# Antibody Fv design against an anti-sigma factor antagonist

The target is an anti-sigma factor antagonist from Planctomycetota.

Target sequence: MPYSLSKHGAAVVAHLTGTVSGSDWVKLIDDLDELIGRGPSRVVLDLTDLESIDSSGLGSIVQLVSRCRMRGSAVGIANPNAFVTGVLEVTRLDQWIGVSKTVDQAIADVGMTS

Starting Fv, with heavy (HC) and light (LC) chains each numbered sequentially: VH: EVQLVESGGGLIQPGGSLRLSCAASGFDFDESFMSWVRQAPGKGLEWVSVIVTIDSAKYADSVKGRFTISRDNSKNTLYLQMSSLRAEDTAVYYCARLSSKTLSYWGQGTMVTVSS VL: DIQMTQSPFTLSASVGDRVTITCRASQSIRNYLNWYQQKPGKAPKLLIYAASSLQSGVPSRFSGSESGTDFTLTISSLQPEDFATYYCQQGYTLSFTFGQGTKVEIK

All structures here are computed models, and the binding outcomes are predictions drawn from them, not measurements.

## Design 1

HC D30F/L98A is predicted to bind worse than the starting design and is dropped. HC Leu98 rests against target Phe83, whereas alanine makes no lasting contact, so lost hydrophobic packing is a plausible cause. HC position 30 only grazes target Ser55 either way. Elsewhere, LC Phe96 picks up target Phe83 and LC Tyr32 lets go of target Glu51.

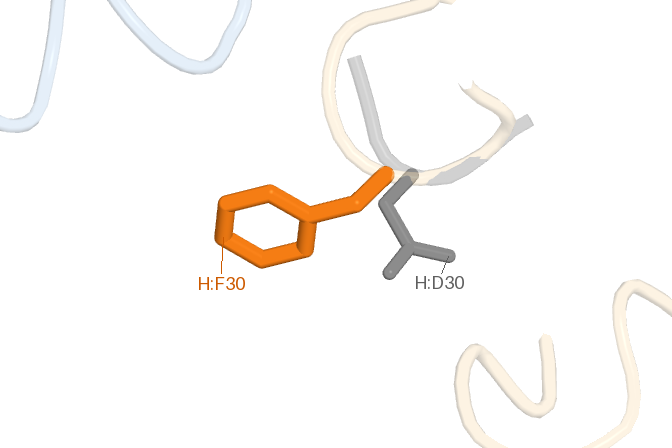
HC D30F, with the old side chain gray and the new one orange; target residues, blue in close-ups, are too distant to appear. Each close-up shows one of several predicted models, with close polar atoms joined by dashes; the discussion ignores those that don't recur across predictions.

## Design 2

HC E31D with LC Y92F leaves predicted binding about the same, and neither is kept. The shorter aspartate gives up a hydrogen bond to the target Ser56 backbone, perhaps offset by less repulsion from target Asp54. LC Phe92 preserves the packing against target Ala82 and the backbone hydrogen bond with Phe83, neither of which needs tyrosine's hydroxyl.

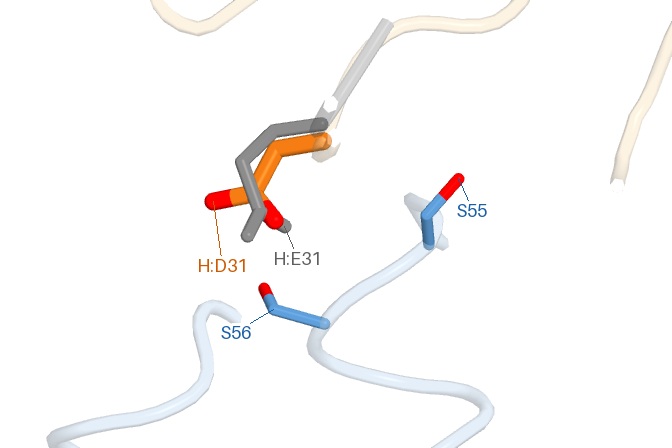
HC E31D beside target Ser55 and Ser56.

## Design 3

With HC K58A/K101R, predicted binding is stronger, making this the best design so far. Like the lysine, HC Arg101 hydrogen-bonds to the target Glu51 backbone and lies against Phe83, but it trades the Glu51 salt bridge for a hydrogen bond to Asn81. HC position 58 stays marginal to target Val90, which LC Leu94 now reaches. Either replacement could account for the gain.

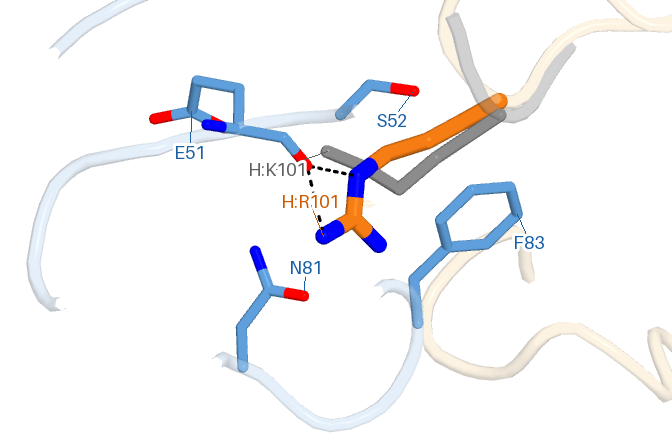
HC K101R among target Glu51, Ser52, Asn81 and Phe83.

## Design 4

HC E31D/R101K makes little difference to predicted binding and is not adopted. HC Asp31 loses the hydrogen bonds to target Ser55 and Ser56, along with the close approach to Asp54's like charge. HC Lys101 loses target Asn81 but retains Phe83 and the Glu51 backbone, suggesting that arginine is not essential here.

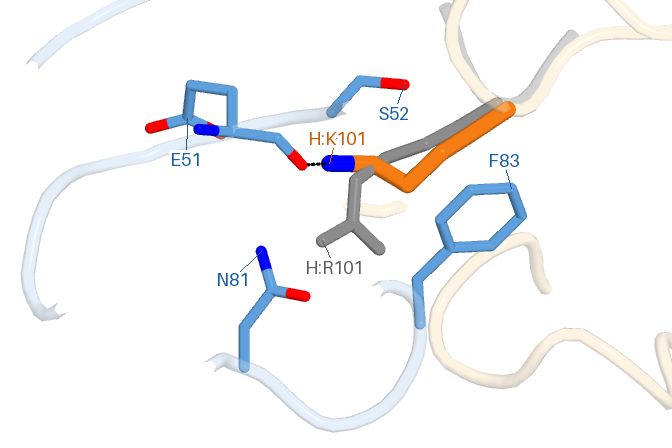
HC R101K with target Glu51, Ser52, Asn81 and Phe83.

## Design 5

HC D30S/S100G with LC N31K is predicted to bind better and becomes the best design so far. The new residues make only glancing contacts: HC Ser30 with target Ser55, HC Gly100 with target Ser52 and Phe83, and LC Lys31 with target Glu51. LC Phe96 also settles against target Phe83. That packing may help, as may a more positive binder facing acidic Glu51 and Asp54, but no replacement is tested alone.

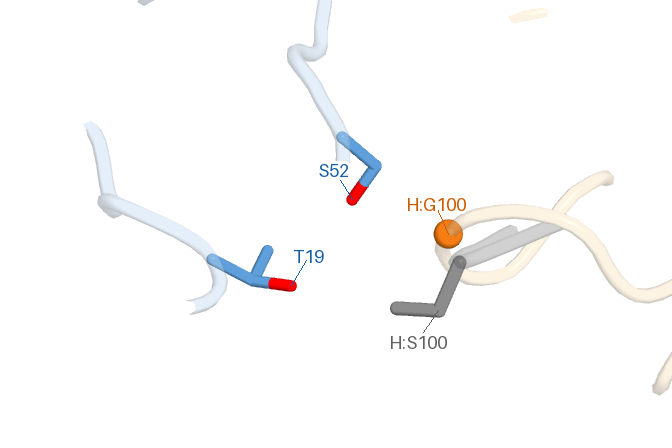
HC S100G near target Thr19 and Ser52.

## Design 6

Predicted binding holds steady with HC S32N/G100S and LC Y92W, so design 5 stays. The larger LC Trp92 keeps its backbone hydrogen bond and extends onto target Asn81, while both HC positions remain peripheral. HC Phe33 loses target Ile53, and LC Tyr32 loses its hydrogen bond to target Glu51. These changes may cancel, or each may matter little.

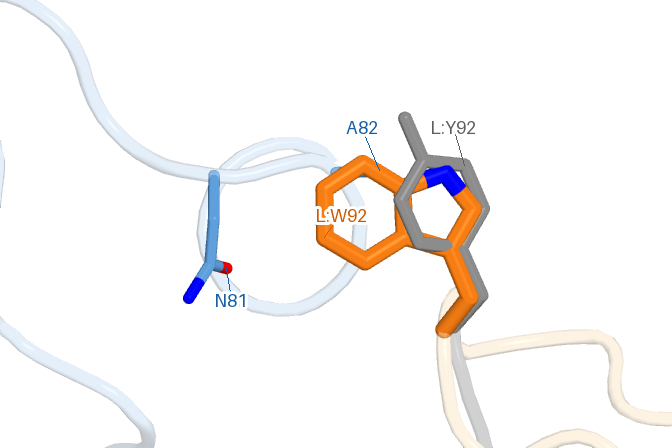
LC Y92W beside target Asn81 and Ala82.

## Design 7

HC G100R with LC L94I gives weaker predicted binding and is discarded. LC Leu94 covers target Phe83, Gly86, Val87 and Val90 along a helix. Isoleucine, which branches nearer the backbone, misses Val90, possibly explaining the decline. HC Arg100 only brushes target Ser52 but may also contribute, and HC Phe33 again loses target Ile53.

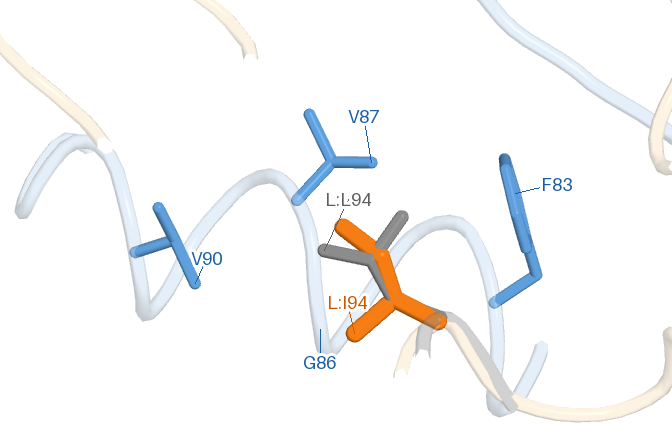
LC L94I against target Phe83, Gly86, Val87 and Val90.

## Design 8

HC E31Y/V52R is predicted to bind far worse and is dropped. Previously, HC Glu31 hydrogen-bonds to target Ser55 and Ser56, and HC Val52 sits against target Val90. Now the Fv adopts a different pose, with HC Tyr31 on target Lys7 and HC Arg52 forming salt bridges to target Asp30, Asp31 and Glu34. A long, charged side chain probably suits valine's nonpolar site poorly, though the tyrosine may share responsibility.

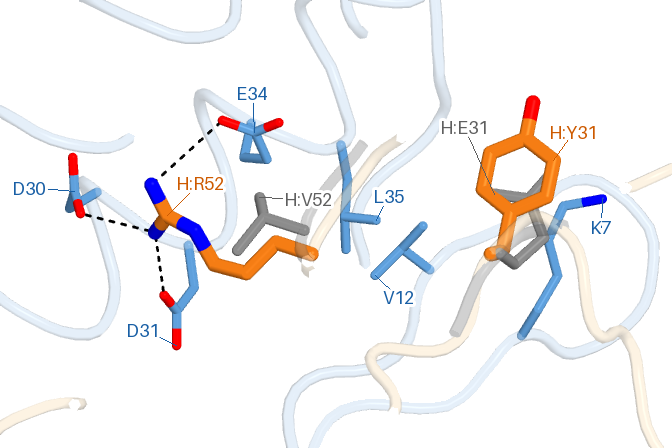
HC E31Y/V52R, with the old binder laid onto the new pose, near target Lys7, Asp30, Asp31 and Glu34.

## Design 9

LC S53N/G91A leaves predicted binding essentially unchanged and is not kept. LC position 53 has no stable target contact before or after, and LC position 91 merely skims target Phe83. Both seem peripheral enough to accept modest changes.

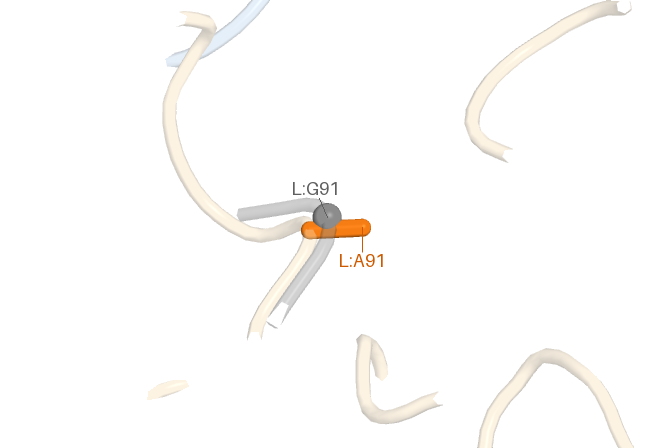
LC G91A, with no target residue close enough to draw.

## Design 10

With HC G100R and LC T93Q/L94F, predicted binding is much weaker, and all are discarded. LC Gln93 gains packing against target Ala82, but LC Phe94 loses target Val87 and Val90, and LC Tyr32 loses its hydrogen bond to target Glu51. A rigid ring may follow the helix less well than leucine. However, HC Arg100, still only brushing target Ser52, is shared with design 7, so its effect cannot be separated.

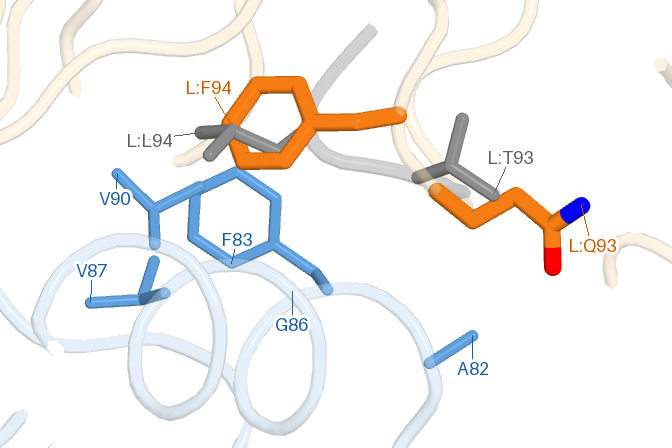
LC T93Q/L94F along target Ala82, Phe83, Gly86, Val87 and Val90.

## Design 11

HC F33L with LC K31R is predicted to bind worse and is set aside. The HC Phe33 ring spans target Ile53, Asp54, Ser55, Leu58 and Val87, while leucine reaches only Asp54. This shrunken hydrophobic contact is the likely cause, although LC Arg31 also loses lysine's faint contact with target Glu51. HC Val52 gains packing against target Thr91, apparently too little to compensate.

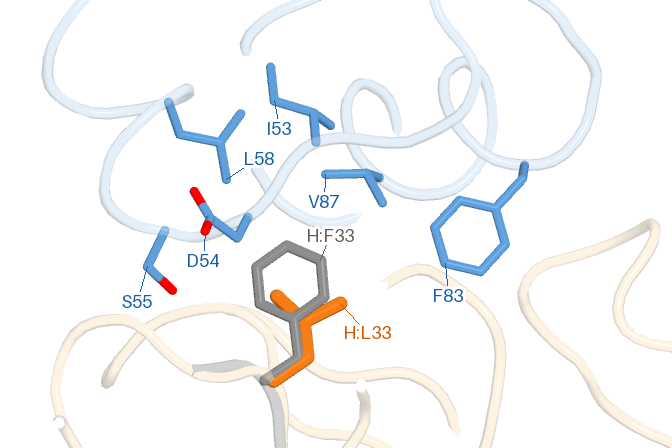
HC F33L among target Ile53, Asp54, Ser55, Leu58, Phe83 and Val87.

## Design 12

HC V52W/S56Q with LC T93L makes predicted binding far weaker and is dropped. The model cannot place this Fv reliably, so there are no new contacts to interpret. Previously, compact HC Val52 and Ser56 both fit against target Val90, while LC Thr93 is peripheral. Larger HC side chains might crowd the helix.

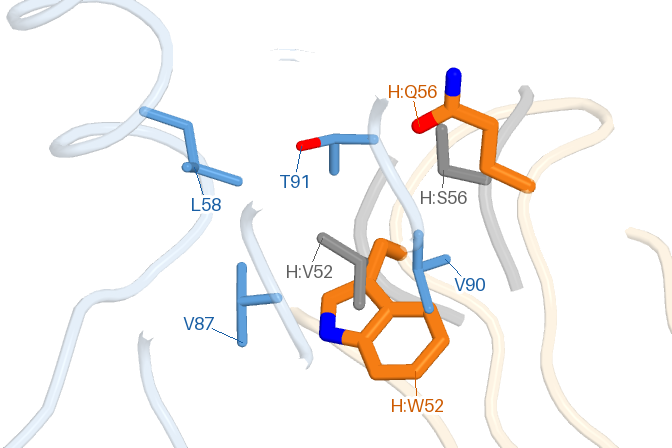
HC V52W/S56Q with target Leu58, Val87, Val90 and Thr91.

## Design 13

HC S56A with LC G91A is predicted to bind about as well as the best design so far, which stays. HC Ala56 loses serine's hydrogen bond to the target Val90 backbone but still nestles against Val90 and Thr91, suggesting that small size matters more than the hydroxyl. LC Ala91 remains marginal, and HC Glu31 loosens its contacts with target Ser55 and Ser56.

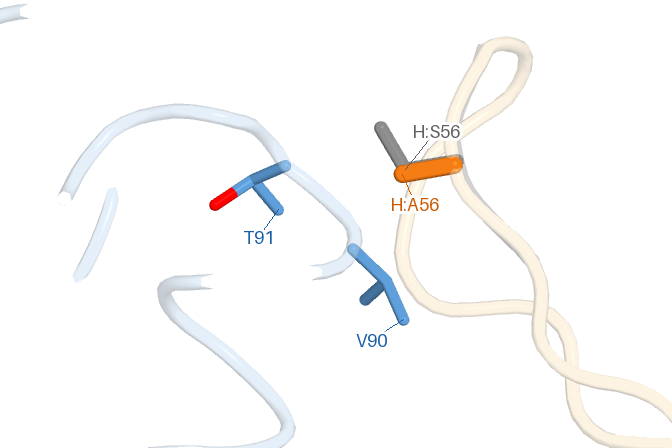
HC S56A beside target Val90 and Thr91.

## Design 14

For HC E31N/F33N, predicted binding is much weaker, and the pair is discarded. HC Asn33 hydrogen-bonds to target Ser55 and the Ile53 backbone but lacks the ring's broad packing. HC Asn31 touches target Ser56 without glutamate's hydrogen bonds, and HC Val52 and Ser56 both lose target Val90. New polar bonds appear to be a poor substitute for buried nonpolar surface here.

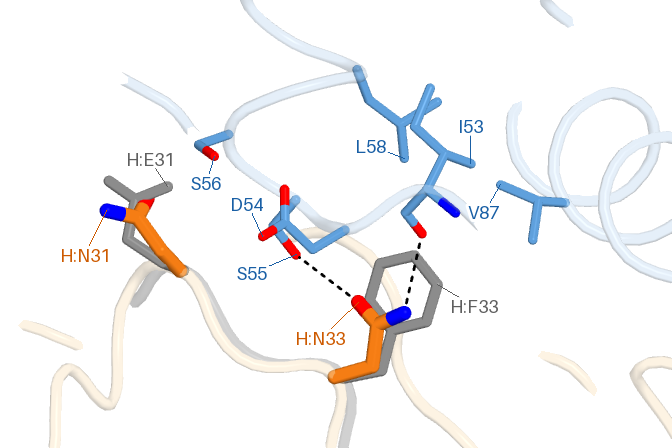
HC E31N/F33N among target Ile53, Asp54, Ser55, Ser56, Leu58 and Val87.

## Design 15

HC F33R/A57P with LC L94Y is predicted to bind far worse and is not kept. No dependable pose emerges, so only the old contacts offer clues. Arginine puts charge where HC Phe33 meets target Leu58 and Val87, tyrosine adds bulk where LC Leu94 follows the helix, and proline could distort the loop near target Val90. Any of these might contribute.

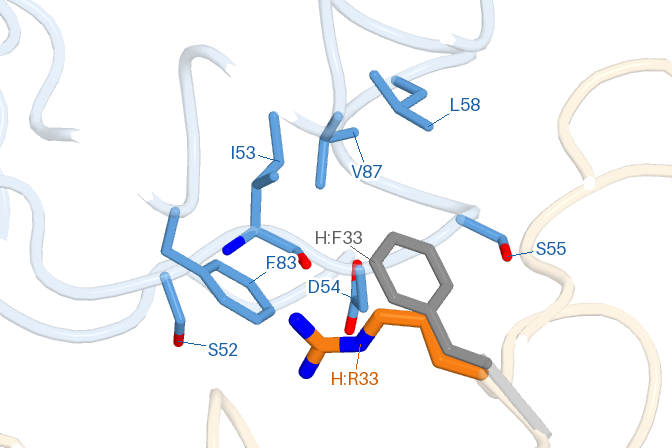
HC F33R, laid onto the earlier design's pose, near target Ile53, Asp54, Leu58, Phe83 and Val87.

## Final design

Design 5 is the best overall, carrying HC D30S/K58A/S100G/K101R and LC N31K. It is predicted to bind better than the start, with moderate confidence in the modeled interface.

Final sequence: VH: EVQLVESGGGLIQPGGSLRLSCAASGFDFSESFMSWVRQAPGKGLEWVSVIVTIDSAAYADSVKGRFTISRDNSKNTLYLQMSSLRAEDTAVYYCARLSGRTLSYWGQGTMVTVSS VL: DIQMTQSPFTLSASVGDRVTITCRASQSIRKYLNWYQQKPGKAPKLLIYAASSLQSGVPSRFSGSESGTDFTLTISSLQPEDFATYYCQQGYTLSFTFGQGTKVEIK

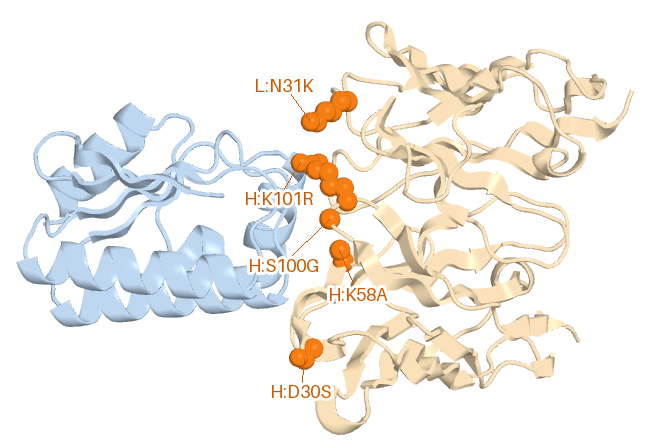
The final complex, with the target pale blue, the binder pale orange and side chains that differ from the start as orange spheres.

## What this target wants from a binder

The predictions favor well-fitted hydrophobic cover for target Leu58, Phe83, Val87 and Val90: phenylalanine at HC 33, leucine at LC 94 and HC 98, compact valine at HC 52 and a small residue at HC 56. LC Phe96 adds support, and LC 92 accepts any of tyrosine, phenylalanine or tryptophan.

At the polar edge, HC Glu31 bonds to target Ser55 and Ser56, while LC Tyr32 and arginine or lysine at HC 101 meet target Glu51. This edge seems more forgiving, and the predicted gains come from replacements around an intact core.

Because replacements come in groups, these preferences remain inferences. The predictions argue against smaller or polar residues at HC 33, bulk at HC 52 and 56, reshaping LC Leu94, trimming HC Leu98 and, possibly, arginine at HC 100.